Researcher: The target is the type III secretion system negative regulator GrlR from an unclassified Bosea.

Target sequence: MSVQAGTYRASFMTPLGAGTGVIVIQEGKARGGDSAMMYVGTYEEDDSSISAILTVTRHSNTPGIQSVFGVDNITAQFRGQVNGSLIELRGSSPQAPGIEMRATLTRLAD

Starting nanobody, numbered sequentially along the chain: QVQLVEYGGGSVQAGGYLRLSCVASGSNIDILFMGWYRQAPGKERELVASIFRRGTTIYADSVKGRFTISRDNAKNTVYLQMNSLKPEDTAVYYCAADNKYDDFKWYWGQGTQVTVSS

In silico complex, binder last:
């Protein structure tokens, strides 16, 4: 029913590409990143549902690595479902119109 | 099935204040999140502040300490108190909402102009 606090592997994709990262989820806050991008966000649960707003910013200029949203600094909104240690999300942003992200978070650790 | 209408925009001198409100109406409403975005001419729309159903808030760094978001769940209304306004706050302010029953569909208002003169 509720999201478990912990460290999650994030697997995500859009029509522009796919990627993986790590995100820590605890007490309504989300923090994480991947090789190029940092994630900072806030979420709220409602039964088995989760709503989130995540700011994604580039922390490193890694050649050849492009944001899966196509922009380096973006605020995205997510809605999804919690199923035990698995969270499935869909997200979008007005800064990348027409692009939908699908993401799966798998709990790895506390 | 959700409509958002913004109120309270206008013109004010720097250092002044404004209060915006946004009312959600329609059928089958259960709003999980409401918030404010703004767009200045030639710039991308950016998050200003958001508030979730249970009161969790988010603020852009540029407005922290000056703006306060609140909501009245019984009225499906969100408020933005804007204090210590600066010319760089000049923008069209848009209300946004996430309705529980409309999976993955974000609703937007038509926007209200805020103009801060120096």
């Amino acid at each position: 029913m509720s999201v478990q606090a912990g460290t999650y592997r994030a697997s995500f994709m859009t029509p522009l590409g796919a990627g993986t990262g790590v995100i820590v989820i605890q007490e309504g806050k989300a923090r994480g990143g991947d090789s190029a991008m940092m994630y900072v966000g806030t979420y709220e649960e409602d039964d088995s549902s989760i709503s989130a707003i995540l700011t994604v910013t580039r922390h490193s200029n890694t050649p050849g690595i492009q944001s899966v949203f196509g922009v380096d600094n973006i605020t995205a909104q997510f809605r999804g479902q919690v199923n035990g240690s698995l969270i499935e999300l869909r997200g979008s942003s007005p800064q990348a119109p027409g692009i939908e992200m699908r993401a799966t978070l798998t709990r790895l650790a506390d | 099935q959700v409509q958002l209408v913004e109120y309270g925009g206008g013109s004010v001198q720097a250092g002044g204040y404004l209060r915006l409100s946004c009312v959600a109406s329609g059928s089958n409403i259960d709003i999980l999140f409401m918030g404010w975005y703004r767009q200045a001419p030639g710039k991308e729309r950016e998050l200003v502040a958001s508030i979730f159903r249970r009161g969790t808030t988010i603020y852009a760094d540029s407005v922290k300490g000056r703006f306060t978001i609140s909501r009245d769940n019984a009225k499906n209304t969100v408020y933005l108190q804007m204090n210590s306004l600066k010319p760089e706050d000049t923008a069209v302010y848009y209300c946004a909402a996430d309705n529980k029953y409309d999976d993955f569909k974000w609703y937007w208002g038509q926007g209200t102009q805020v103009t801060v003169s120096s």

Modeller: The target–binder complexes are computer models, and every binding outcome is predicted from them rather than measured.

Researcher: The first step is R53Y/G55H in the binder's CDR2. R53 forms a salt bridge with target D46 and a backbone hydrogen bond with target E44, which G55 only grazes. What happens?

Modeller: Predicted affinity decreases sharply, and the starting sequence remains the working design. The variant has no reliable placement on the target. Losing a positive charge near acidic residues could contribute, as could crowding the loop with histidine, but the two replacements can't be separated.

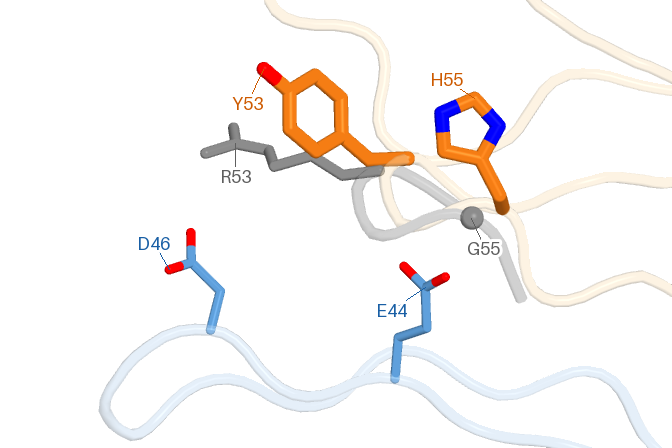
R53Y/G55H is shown near target E44 and D46, with old side chains gray, new ones orange and target residues blue. Here and below, any dashes link polar atoms that lie close in one sampled model; the text follows the consensus of the predictions, so the two can differ.

Researcher: What about R54K/T57A? Binder R54 rests against target E44 and hydrogen-bonds to it through the backbone, while T57 has no lasting contact.

Modeller: That comes out ahead in the prediction, and both replacements enter the working design. K54 keeps those interactions and adds a hydrogen bond to the backbone of target E45. Elsewhere, binder D103 gains a salt bridge with target R90, and binder L47 leaves target T75. Lysine may suit this acidic stretch, though neither replacement can take sole credit.

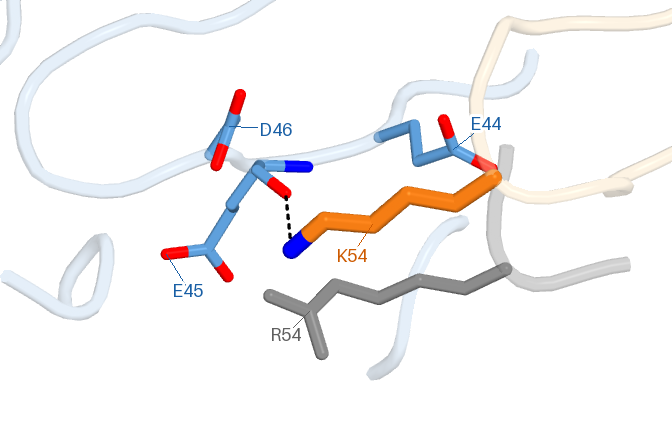
R54K is shown with target E44, E45 and D46.

Researcher: Next is D30N/T56S. Binder D30, in CDR1, makes no consistent contact. T56 hydrogen-bonds to target E44, including through the backbone.

Modeller: Predicted affinity decreases, so neither is kept. N30 makes no steady contact either, and S56 merely brushes target T42 and E44. Other contacts come and go, but the lost hydrogen bonds are a plausible cost. Threonine's methyl group may help hold its hydroxyl in position.

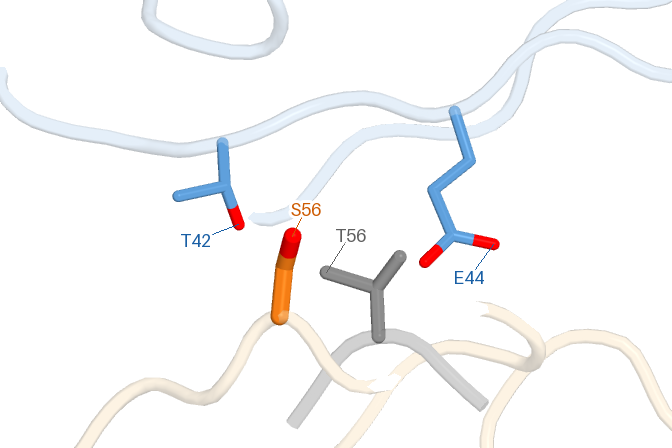
T56S is shown with target T42 and E44.

Researcher: And T56S/D103P? That changes the threonine bonded to target E44 and the CDR3 aspartate paired with target R90.

Modeller: The pair falls far behind in the prediction and is dropped. No dependable binding arrangement emerges. Giving up polar anchors in both loops at once may be too much, which says little about proline alone.

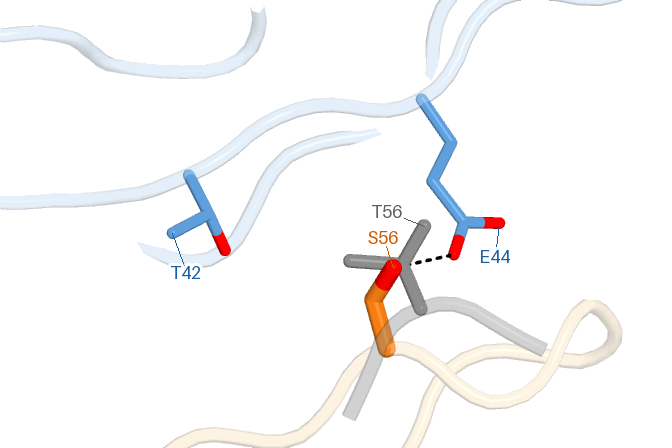
T56S is shown beside target T42 and E44.

Researcher: How does F52I do by itself? That CDR2 phenylalanine lies against target T42, E44, S51, A52 and I53.

Modeller: It brings a large increase in predicted affinity and joins the working design. I52 touches target Y43, E44, S51, A52 and I53. CDR1 also gains contact, with binder L32 reaching target S51, and binder F33 reaching S51 and A52. A smaller, branched hydrophobic side chain probably lets both loops settle onto these strands. The gain comes despite some losses, including the salt bridge from binder R53 to target D46.

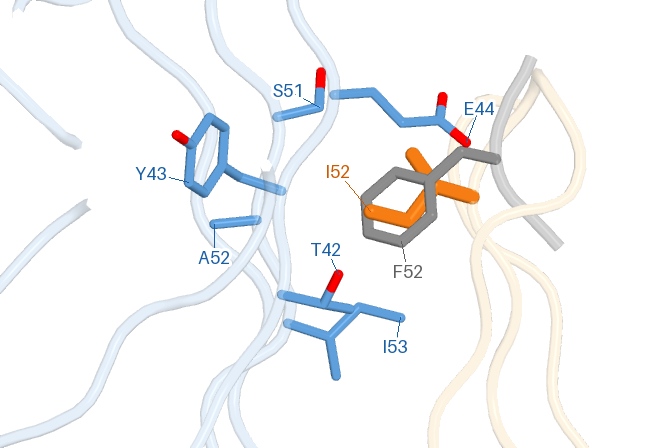
F52I is shown among target T42, Y43, E44, S51, A52 and I53.

Researcher: Then R53K/F104V. Binder R53 now just skims target E44, while F104 in CDR3 covers target R79, R90, G91, S92 and E100.

Modeller: Predicted affinity is essentially unchanged, and the working design stands. K53 is just as peripheral, and V104 touches only target E100. Binder D98 loses its salt bridge with target R79, while binder K54 gains contact with target D46. The ring's broad contact apparently matters less than its extent suggests.

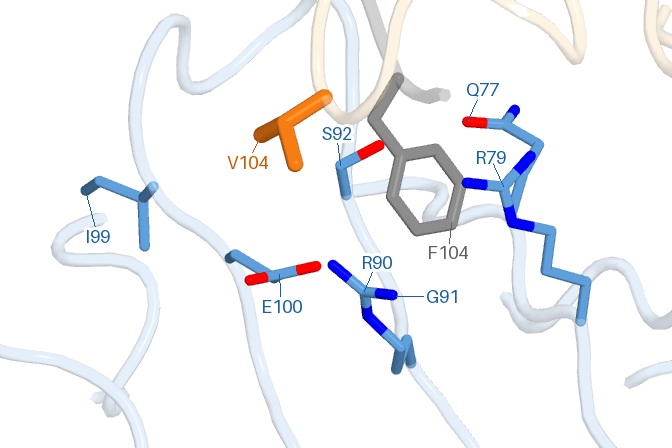
F104V is shown with target Q77, R79, R90, G91, S92, I99 and E100.

Researcher: What of G55S/T56I? Both binder residues make backbone hydrogen bonds with target E44. T56 also bonds to it through its side chain and sits against target T42 and E44.

Modeller: This comes out behind in the prediction and isn't carried forward. The backbone bonds and packing survive, and binder K54 gains a salt bridge with target D46. However, isoleucine has no hydroxyl to offer the glutamate. That may explain the decline, although replacing glycine could also strain the loop.

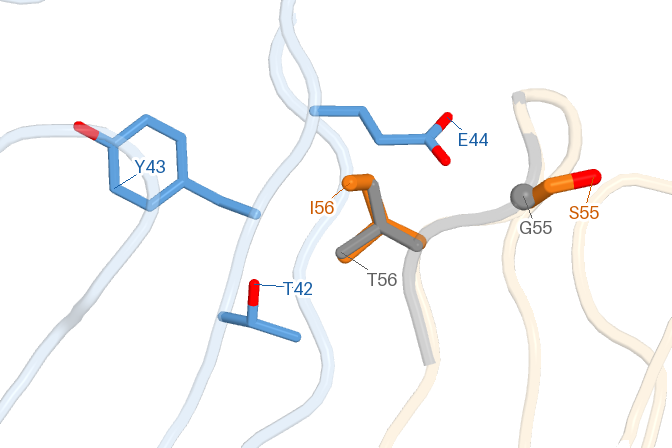
G55S/T56I is shown with target T42, Y43 and E44.

Researcher: Suppose it's T56I/D98E. Binder T56 has those same contacts with target T42 and E44, and D98 in CDR3 forms a salt bridge with target R79.

Modeller: Predicted affinity drops steeply, and both are set aside. I56 again lacks the side-chain hydrogen bond, while E98 retains the salt bridge. The longer acid might fit awkwardly, but the contacts don't explain the size of the drop.

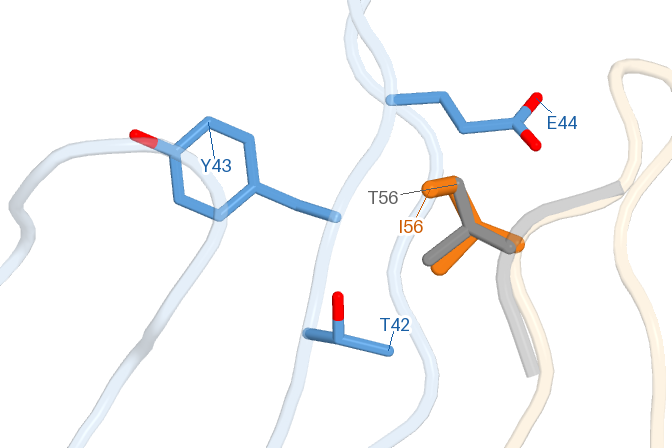
T56I is shown with target T42, Y43 and E44.

Researcher: In CDR1 there is L32Q/F33N. Binder L32 touches target S51 and R79, and F33 spreads across target S51, A52, I53, Q77 and F78.

Modeller: The variant comes out far behind in the prediction, so the working design keeps both original residues. Q32 retains only target R79, and N33 only target Q77. These polar amides probably can't replace the hydrophobic cover that leucine and phenylalanine give the strands.

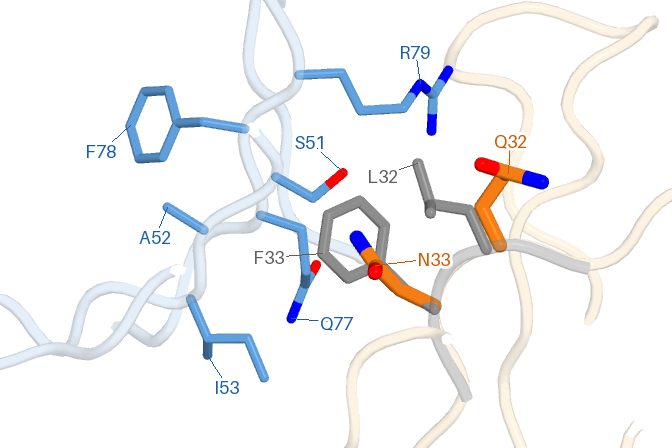
L32Q/F33N is shown with target S51, A52, I53, Q77, F78 and R79.

Researcher: How about K54R/D103E? Binder K54 contacts target E44 and the backbone of E45, and D103 now forms salt bridges with target R79 and R90.

Modeller: It comes out about level in the prediction and isn't adopted. R54 reproduces the lysine's contacts, and E103 keeps the bridge to R90 only. Both charges are preserved, which may explain the tolerance. It also cautions against crediting the earlier gain to lysine specifically.

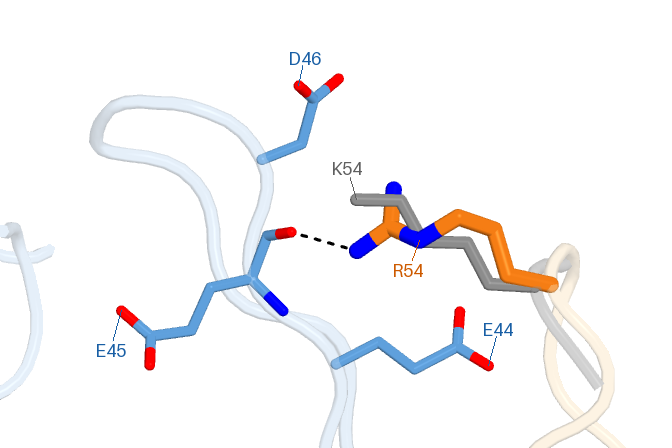
K54R is shown with target E44, E45 and D46.

Researcher: Next, L32F/R53Y. The binder's leucine leans on target S51 and R79, and its arginine has only a glancing contact with target E44.

Modeller: Predicted affinity decreases, and the pair is left out. F32 hardly reaches S51 or R79, although binder F33 picks up R79. Y53 remains marginal. A rigid ring may fit position 32 less well than leucine, but the tyrosine could share the blame.

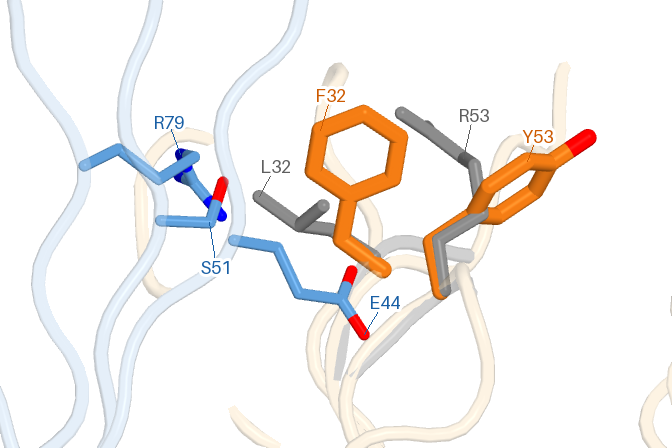
L32F/R53Y is shown with target E44, S51 and R79.

Researcher: And L32F/K100R? Alongside that leucine on target S51 and R79, it changes the CDR3 lysine that has a backbone hydrogen bond with R79.

Modeller: The combination comes out behind in the prediction and is also discarded. F32 maintains the leucine's contacts here, but R100 loses the hydrogen bond, and binder F33 trades target S51 for R79. Both L32F variants alter the contacts of F33, suggesting that the extra ring disturbs its neighbour, though neither tests L32F alone.

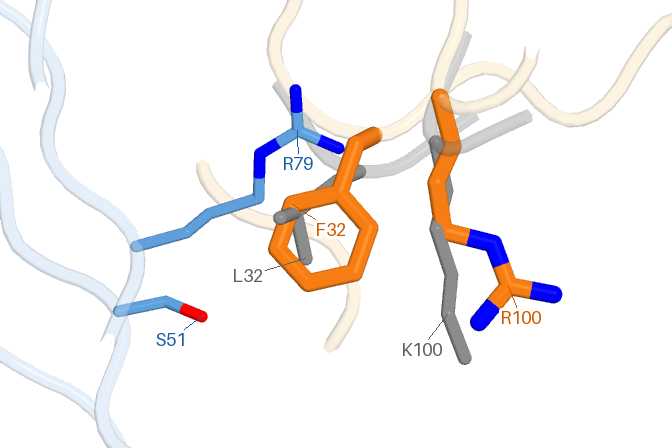
L32F/K100R is shown with target S51 and R79.

Researcher: What does T56R/D103P do? Binder T56 sits against target T42 and hydrogen-bonds to E44, and D103 pairs with target R79 and R90.

Modeller: Predicted affinity increases, and both replacements pass into the working design. R56 keeps the backbone bond to E44, hydrogen-bonds to T42, and reaches the backbone of target E27 and G28 in a nearby loop. Binder I52 also gains T42. P103 gives up the salt bridges and scarcely meets R79. Arginine's length and hydrogen-bond donors plausibly outweigh that loss, although proline could help by stiffening CDR3.

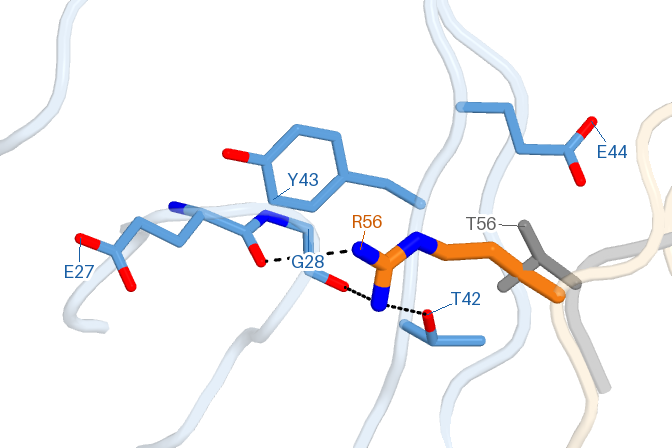
T56R is shown with target E27, G28, T42, Y43 and E44.

Researcher: Then S50K/I51V, in CDR2. Binder S50 touches target I53 and hydrogen-bonds to target Q77, while I51 only brushes I53.

Modeller: This lands far behind in the prediction and isn't retained. The complex has no trustworthy arrangement from which to read contacts. Burying a lysine's charge beside hydrophobic target I53 is a possible cause.

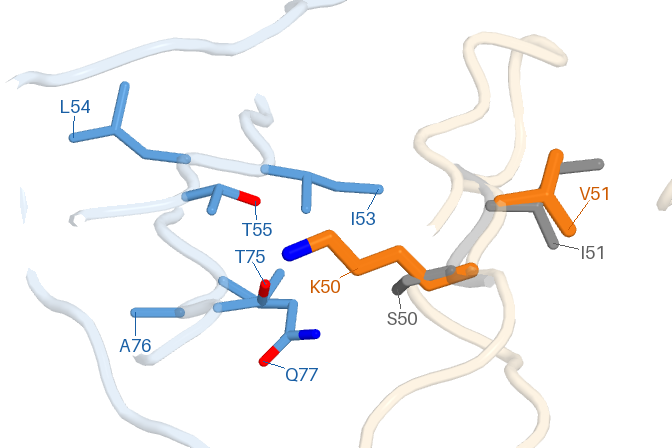
S50K/I51V is shown with the variant overlaid on the earlier design's pose, near target I53, L54, T55, T75, A76 and Q77.

Researcher: What about F33L/N99Q? Binder F33 spans target S51, A52, I53, Q77 and F78, whereas N99 in CDR3 has slight contact with target R79.

Modeller: Predicted affinity decreases greatly, leaving the working design as it is. Again, no convincing placement appears. Together with the F33N variant, this hints that position 33 needs a broad ring and that hydrophobicity alone is insufficient. Both variants carry a second replacement, however.

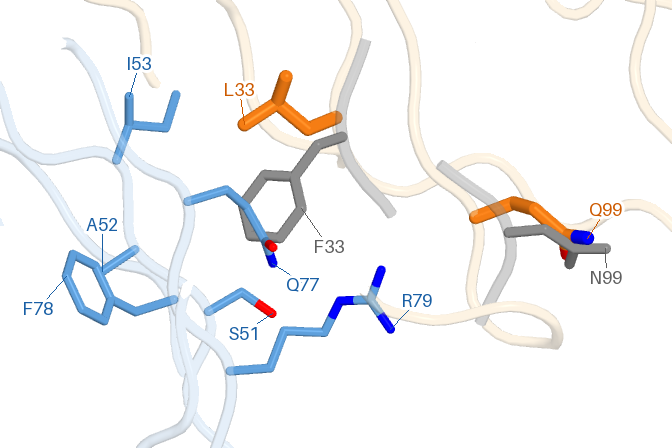
F33L/N99Q is shown with target S51, A52, I53, Q77, F78 and R79.

Researcher: I52F/R56T restores two starting residues. Binder I52 contacts target T42 to E44 and S51 to I53, and R56 links target E27, G28, T42 and E44.

Modeller: There is a large decrease in predicted affinity, so I52 and R56 stay. The binder shifts. F52 misses target I53, T56 only grazes target T42, and binder F33 loses target S51 and A52. Binder D30 ends up near the like-charged target D46. The bulkier ring and lost hydrogen bonds probably unseat the loops together.

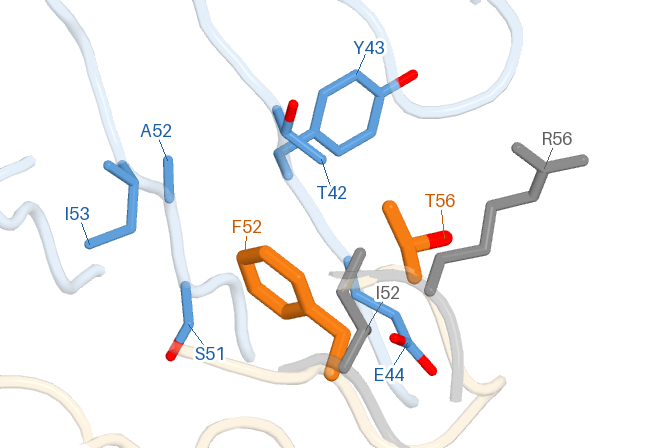
I52F/R56T is shown with the old binder overlaid on the new pose, near target T42, Y43, E44, S51, A52 and I53.

Researcher: And S50F/I51V? Binder S50 again starts against target I53 and bonded to target Q77, with I51 at the fringe of I53.

Modeller: Predicted affinity holds roughly steady, and the pair isn't taken up. F50 lies against Q77 without the hydrogen bond, and V51 stays peripheral. Since this shares I51V with the S50K variant, that earlier loss points to the lysine. As a large ring is tolerated, charge seems a likelier problem than size.

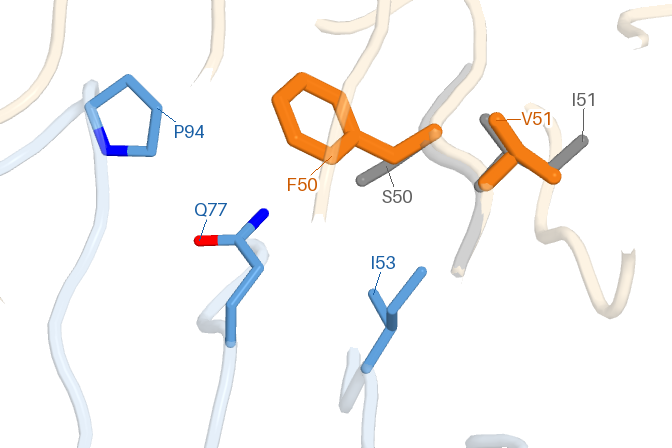
S50F/I51V is shown with target I53, Q77 and P94.

Researcher: How does P103G/F104Y fare? Binder P103 is only just in reach of target R79, and F104 rests on target R90, G91, S92 and E100.

Modeller: It comes out about even in the prediction, and the working design is unchanged. G103 remains marginal, and Y104 lies against R79 instead. This part of CDR3 seems adaptable, with no clear need for proline's rigidity.

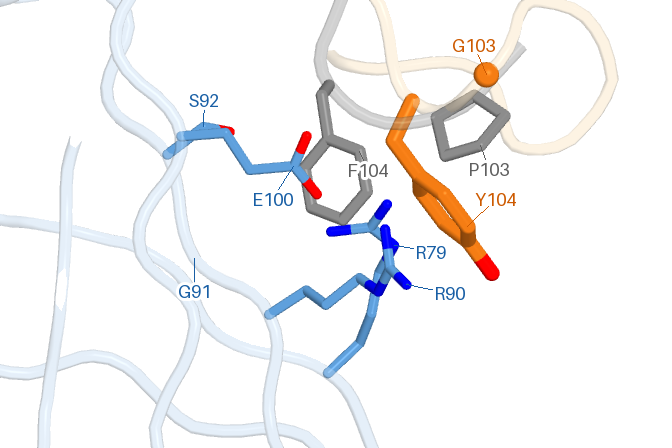
P103G/F104Y is shown with target R79, R90, G91, S92 and E100.

Researcher: Which design is best overall?

Modeller: The one carrying F52I/R54K/T56R/T57A/D103P. It comes out far ahead of the start in the prediction, with a confidently modelled interface.

Its sequence is: QVQLVEYGGGSVQAGGYLRLSCVASGSNIDILFMGWYRQAPGKERELVASIIRKGRAIYADSVKGRFTISRDNAKNTVYLQMNSLKPEDTAVYYCAADNKYDPFKWYWGQGTQVTVSS

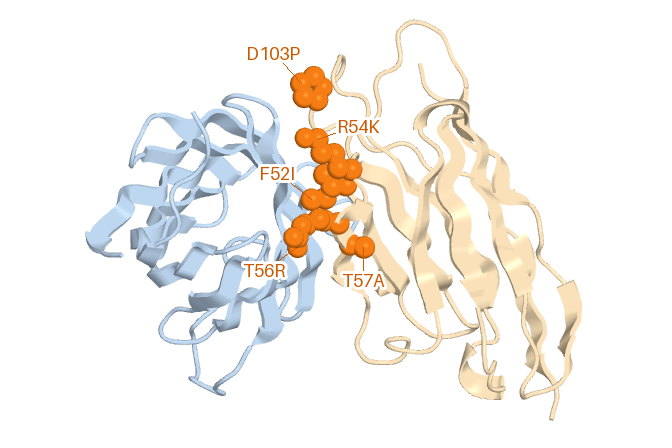
The whole final complex is shown with the target pale blue, the binder pale orange and side chains that differ from the start as orange spheres.

Researcher: So what does this target want from a binder?

Modeller: The predictions favor hydrophobic cover over the strands around target S51 to I53 and Q77 to R79. The clearest preference is isoleucine over phenylalanine at binder position 52, supported by leucine at 32 and phenylalanine at 33. Beside that patch, binder residues 54 to 56 hold target E44 through backbone hydrogen bonds. Lysine or arginine suits 54, and arginine at 56 extends to target E27 and G28.

Binder D98 pairs with target R79, and binder W106 and W108 lie against the target loop at P94, though neither tryptophan is varied. Binder positions 103 and 104 appear more forgiving.

The predictions argue against lysine at binder position 50. Less certainly, because the replacements come in pairs, they also disfavor polar amides at 32 and 33, a ring at 32, a smaller residue at 33, serine or isoleucine at 56, and glutamate at 98.